Researcher: The target is a pyridoxamine 5'-phosphate oxidase from Promicromonosporaceae. The site is a short helix with its neighbouring loops and strands, and the binder is a 73-residue minibinder.

Target sequence: MSTQPQPSQTVLAEEECWELLAGQKIGRLATSVAGEPEIFPVSFAAADQRIFLRTKPGTKLAEVTISPRVAFEVDEIGDTSSWSVVVKGRAQVLERDADLDEARATGLVSYLEDGKTVWVRITPSEVSGRRLVPGEQR

Starting binder: MRDFLLRYFRENPEIKRALLESLKEYEDDEEEVAERLRNFFAFLSAEKGGGSEEDFREFVRIMRELYREYFNQ

Folding the sequences together gives this model.
């Protein structure tokens, strides 16, 4: 019954944050219009230190255009460690062909046949992450 | 562009209000205003199936009219 490592928490380097994000498919987008927060899950791809989303047109997308400062979060709880990454940045609805080509090159796909989706790119202003290694009981 | 935008705002008055209030909040920051106008135009273009730079210029002119009417300027 020897002692085991204490739980630890480390701050992730930005490069590692992007590596972790690149391995994930679902994140949470946080928005605020007139002080009213919203949060919802989105499919995403991380590439070139940017976040790409596909979403349906509608009121939620309109809100992002009105209040483009957003936060985006991904986490994973694993057997040996857990981590979270938060990206703060600005959301842009993509319209130019060059930007759309960049977004499509991420390989992010939609399973819906209705086909009407819009690409959104988040350009980060801040990336932060933490890793938690659970402690073992003495 | 005009008929589509005005109908959209009639059907979504909370979005109209939120956009205009946001433009007022950032009125002294040209980049913030431009970002919001471009972003919302890109959203409208996705809704109606495309838009040109001429459509964008018309959109901006209409938004200026709505802004002045809403704030009594």

Modeller: The binder's second and third helices lie against the target's T59 to I66 helix, and the third also reaches the R90 to V93 strand. All structures here, and all gains, losses and unchanged outcomes, are computed rather than measured. Each variant is built on and compared with the template, the best design so far.

Researcher: Binder A18, in helix 2, rests against target I66. What does A18L do?

Modeller: It is predicted to be advantageous, and joins the template. Leucine keeps I66 and also reaches target V33, probably covering hydrophobic surface that alanine is too short for.

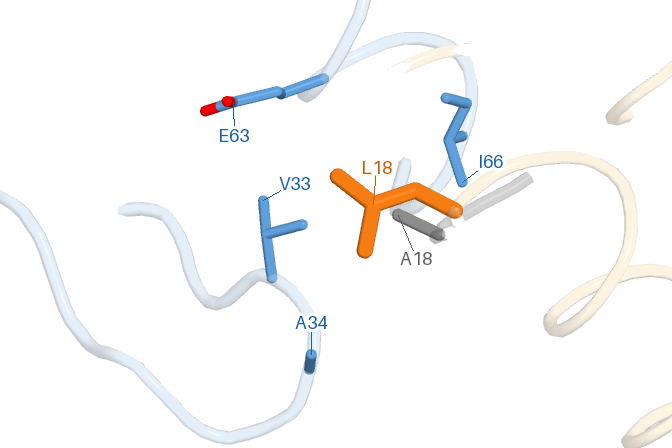
A18L near target V33 and I66, with the old side chain gray, the new one orange and target residues blue. Each close-up shows one of several predicted models, with close polar atoms joined by dashes; some don't hold up in repeat predictions, and the text doesn't count them.

Researcher: Binder F43, in helix 3, lies against target G58, L61 and A62. How does F43N fare?

Modeller: Predicted affinity decreases. Asparagine touches L61 and hydrogen-bonds to the G58 backbone, but loses A62. A small polar group seems a poor substitute on this nonpolar patch.

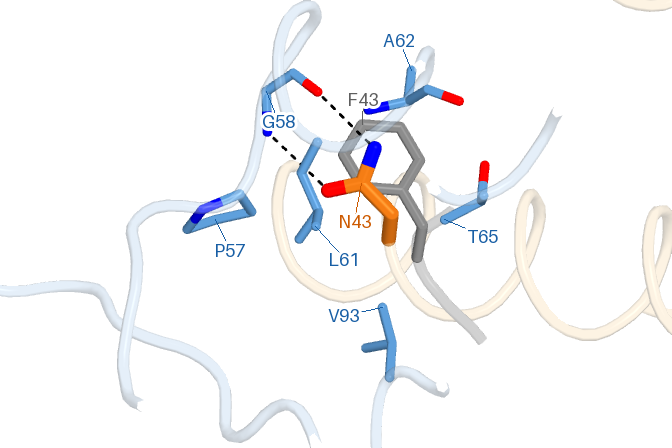
F43N beside target G58, L61 and A62.

Researcher: Binder Y26, in helix 2, hydrogen-bonds to target R69. What about Y26E?

Modeller: That is a predicted loss. Despite its opposite charge, glutamate forms no lasting contact with R69 or any other target residue, and binder E32 loses its salt bridge to target R90. Removing the ring may unsettle the surrounding packing.

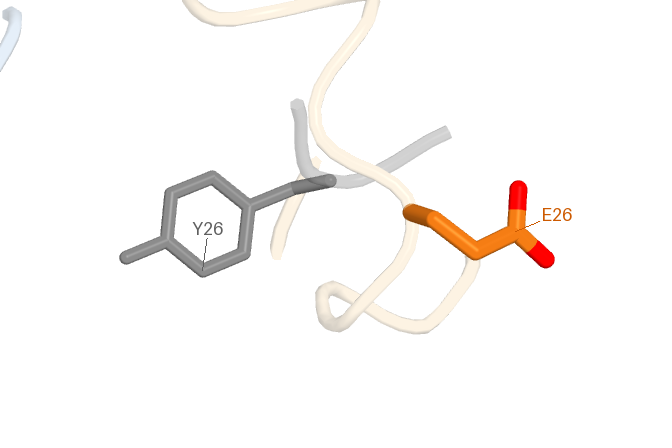
Y26E, with the old binder overlaid on the new pose and no target residue close enough to draw.

Researcher: In helix 3, N39 touches target T65 and hydrogen-bonds to the backbone of A91 and V93, while binder A42 meets target V93 and E95. What happens with N39L+A42Q?

Modeller: The variant is predicted to bind far more weakly. Leucine contacts target P68 and Q92 instead, while glutamine hydrogen-bonds to Q92 and touches E95. A leucine side chain cannot replace asparagine's bonds to the strand, a plausible cause, though neither mutation is tested alone.

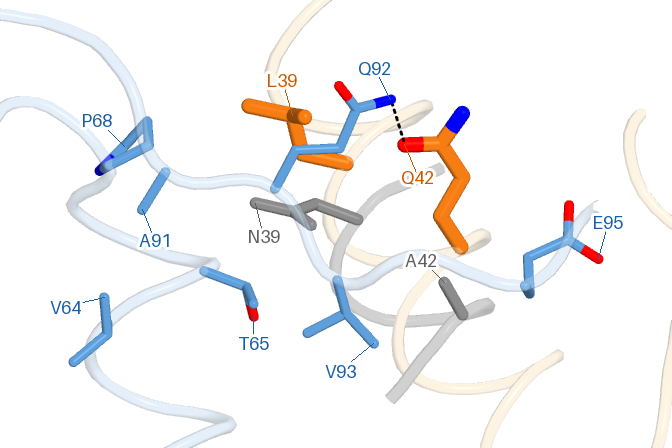
N39L+A42Q among target T65, P68, A91, Q92, V93 and E95.

Researcher: Returning to Y26 and its hydrogen bond with target R69, what does Y26F do?

Modeller: It is predicted to be tolerated, and the template stays as it is. Phenylalanine has no stable target contact, so the hydrogen bond looks dispensable. The contrast with glutamate suggests that the ring matters, perhaps by supporting the binder's own structure.

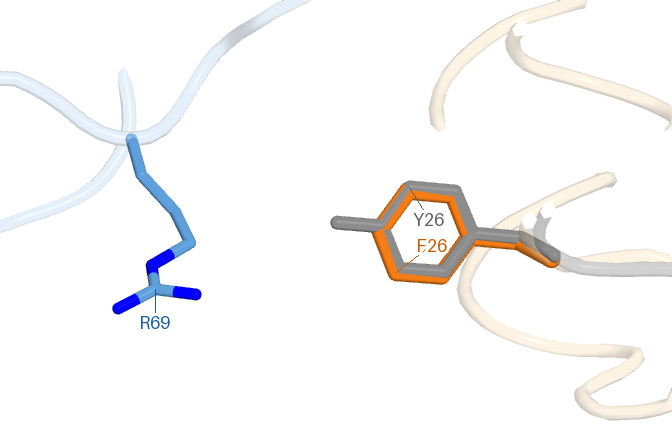
Y26F beside target R69.

Researcher: Binder Y8, in helix 1, only grazes target T59 and A62, while N39 bonds to the target strand. And Y8M+N39Y?

Modeller: A large predicted loss. Methionine makes no persistent contact, and tyrosine lies against target P68 without the bonds to A91 and V93. This again suggests that N39 is important, although Y8M may contribute.

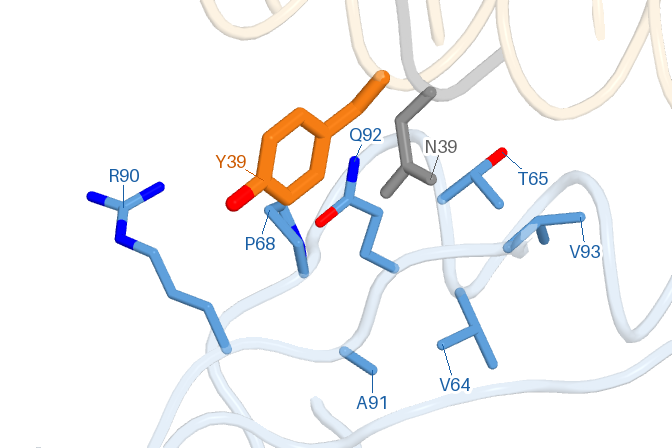
N39Y near target T65, P68, A91 and V93.

Researcher: Binder A42 sits against target V93 and E95. How does A42Y compare?

Modeller: It is predicted to be damaging. Tyrosine keeps both contacts and hydrogen-bonds to target R96, but binder R38 loses its salt bridge to E95, and binder S22 its bond to target I66. Accommodating the ring may cost more than its new bond returns.

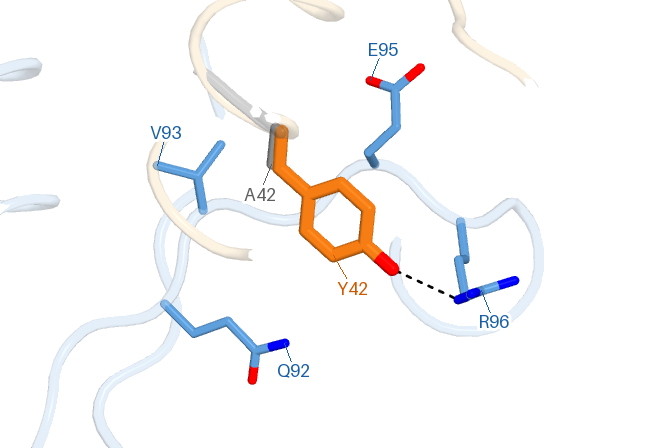
A42Y beside target V93, E95 and R96.

Researcher: That bond from S22, in helix 2, goes to the backbone of target I66. What about S22N?

Modeller: Predicted affinity is essentially unchanged, so serine stays. Asparagine rests against I66 without the hydrogen bond, and binder F40 also gains contact there. Either the bond contributes little or the packing makes up for it.

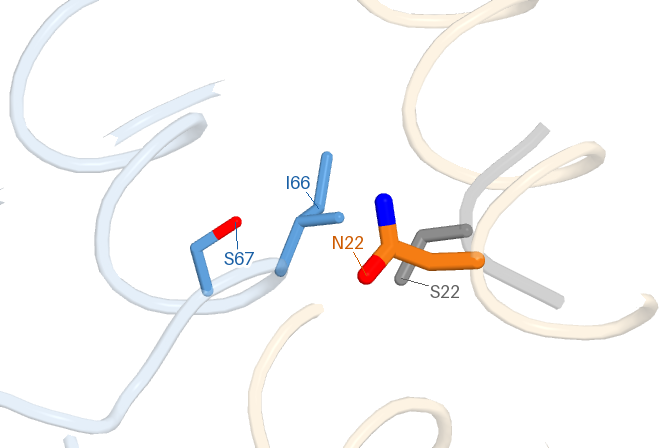
S22N beside target I66 and S67.

Researcher: Binder F40, in helix 3, only brushes target A62, T65 and I66. What does F40V do?

Modeller: Predicted affinity decreases sharply. Valine contacts T65, but binder I15 comes away from target T59 and A62, and the S22 bond disappears. The phenylalanine may hold helix 2 in position, which would make it important despite its light target contact.

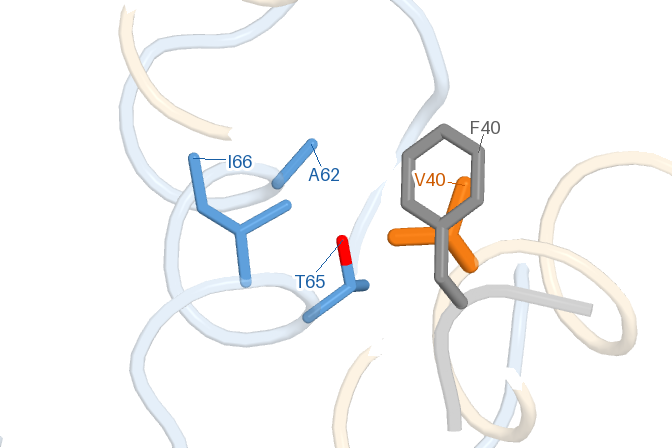
F40V near target A62, T65 and I66.

Researcher: With F43 lying on target G58, L61 and A62, what comes of F43W?

Modeller: It is predicted to be very damaging. Tryptophan keeps those contacts and adds target T55, P57, T65 and V118, yet binder I15 loses T59 and A62. The larger ring probably makes room for itself at the expense of neighbouring packing.

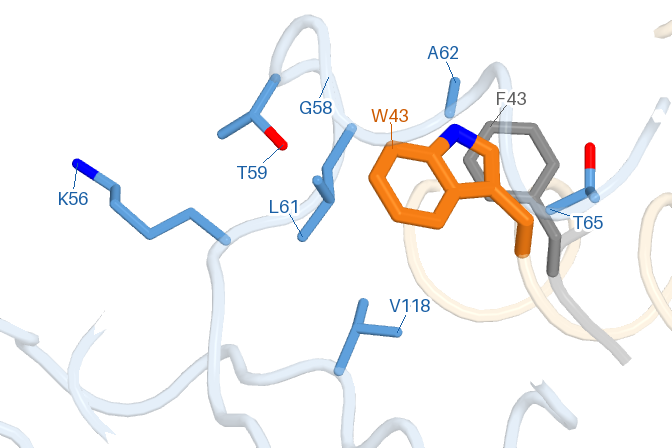
F43W among target G58, L61, A62, T65 and V118.

Researcher: And F43I, replacing the same ring on target G58, L61 and A62?

Modeller: The predicted loss is large. Isoleucine keeps L61 but trades G58 and A62 for target T65 and V93. It is hydrophobic, but branching next to the backbone may give it an unsuitable shape here.

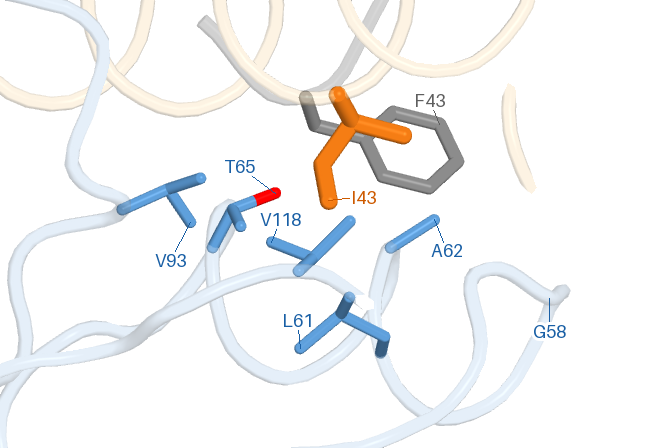
F43I among target G58, L61, A62, T65 and V93.

Researcher: Binder R36, in helix 3, bonds to the target's I66 backbone and touches P68, close to the like charges of R69 and R90. With F43 on its usual patch, what does R36V+F43W do?

Modeller: This pair is predicted to bind much more weakly. Valine touches I66 and P68, removing both the charge crowding and the hydrogen bond. Tryptophan again spreads widely while binder I15 loses its contacts. F43W alone gives a large predicted loss, so valine's own effect is unclear.

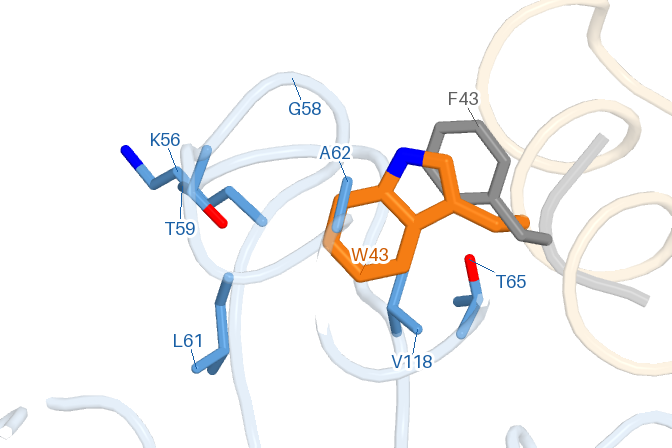
F43W in the paired variant, near target T59, L61, A62 and V118.

Researcher: What about F40Y, where phenylalanine just skims target A62, T65 and I66?

Modeller: Predicted affinity decreases steeply. Tyrosine settles against T65 and I66, but binder I15 loses target T59 and A62, and binder L18 loses I66. As with valine, helix 2 appears disturbed, suggesting that even an added hydroxyl is hard to accommodate.

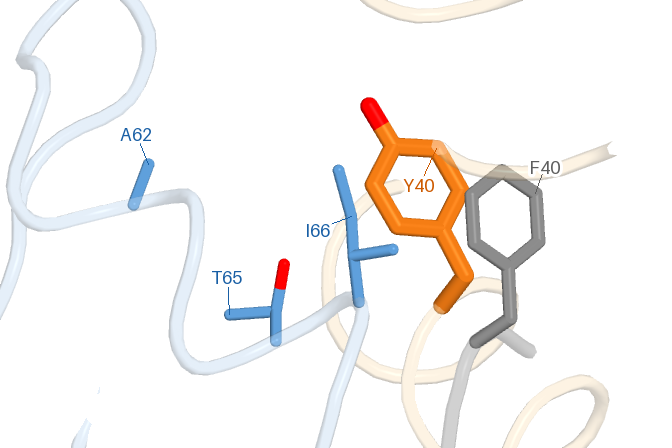
F40Y near target A62, T65 and I66.

Researcher: In helix 3, E32 forms salt bridges with target R69 and R90, and binder F41 scarcely reaches target E95. How does E32A+F41L fare?

Modeller: It is predicted to be strongly damaging. Neither new residue holds a target contact, and binder R38 loses its bridge to E95. Lost charge pairing is a likely cause, but the two mutations' effects cannot be separated.

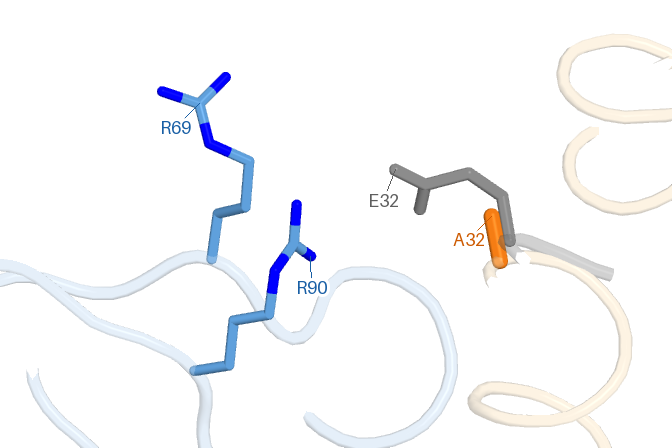
E32A beside target R69 and R90.

Researcher: Binder E35, in helix 3, touches target P68 and R90 and forms a salt bridge with the latter. What does E35I do?

Modeller: The prediction is neutral, and the template is kept. Isoleucine lies against R90 without the bridge, while binder N39 gains a bond to the target's T65 backbone. A negative charge seems optional here, perhaps because arginine's long side chain also offers nonpolar surface.

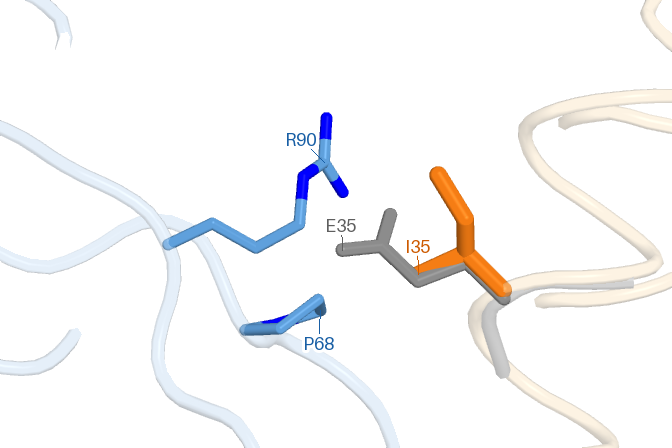
E35I beside target P68 and R90.

Researcher: How about F43L, in place of the ring that covers target G58, L61 and A62?

Modeller: It is predicted to be tolerated, with no gain to carry forward. Leucine keeps L61 and A62 and reaches target P57 and T65. It may fit because it retains A62, unlike asparagine and isoleucine, and leaves binder I15 in place, unlike tryptophan.

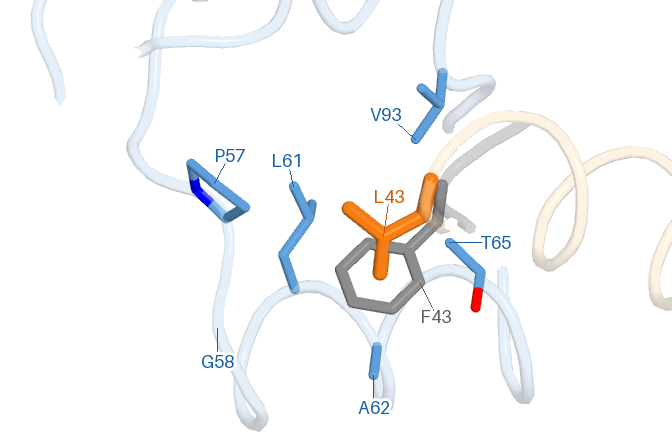
F43L among target P57, L61, A62 and T65.

Researcher: Binder I15, in helix 2, contacts target T59 and A62, and binder E35 meets target P68 and R90. What happens with I15L+E35F?

Modeller: Predicted affinity increases, and both mutations enter the template. L15 keeps its predecessor's contacts and adds target E63 and I66. F35 gives up the salt bridge but covers P68, R90 and Q92, while binder E31 now pairs with R90. Broader packing with charge pairing preserved may explain the gain, though neither mutation can be credited alone.

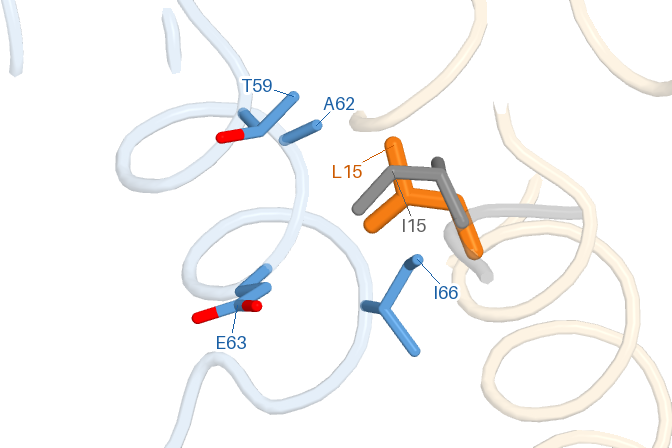
I15L among target T59, A62, E63 and I66.

Researcher: Which design is best overall?

Modeller: The one carrying I15L+A18L+E35F. It is predicted to bind far more tightly than the starting design, and its interface is modelled with confidence.

Final binder: MRDFLLRYFRENPELKRLLLESLKEYEDDEEEVAFRLRNFFAFLSAEKGGGSEEDFREFVRIMRELYREYFNQ

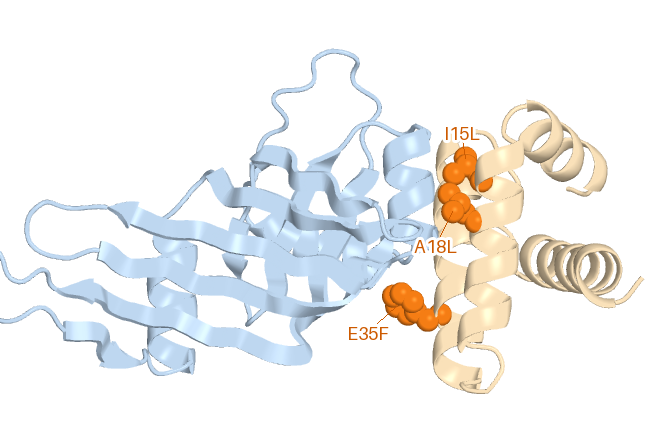
The final complex, with the target pale blue, the binder pale orange and the side chains of I15L, A18L and E35F as orange spheres.

Researcher: So what does this target want from a binder?

Modeller: The predictions favor hydrophobic cover around target A62 and I66, supplied by binder leucines at 15, 18 and 19, with phenylalanine or leucine at 43 against target L61 and A62. They favor keeping phenylalanine at 40 and an aromatic ring at 26, both probably as structural support, and a small residue at 42. Position 35 accepts a hydrophobic side chain against target R90.

Among polar contacts, they favor keeping binder N39 bonded to the target strand, an acid at 32 facing target R69 and R90, and binder R38 paired with target E95, although that evidence is indirect or comes from paired mutations. They argue against asparagine, isoleucine or tryptophan at 43, valine or tyrosine at 40, tyrosine at 42 and glutamate at 26. Extra contacts at one position tend not to pay when they cost the packing of its neighbours.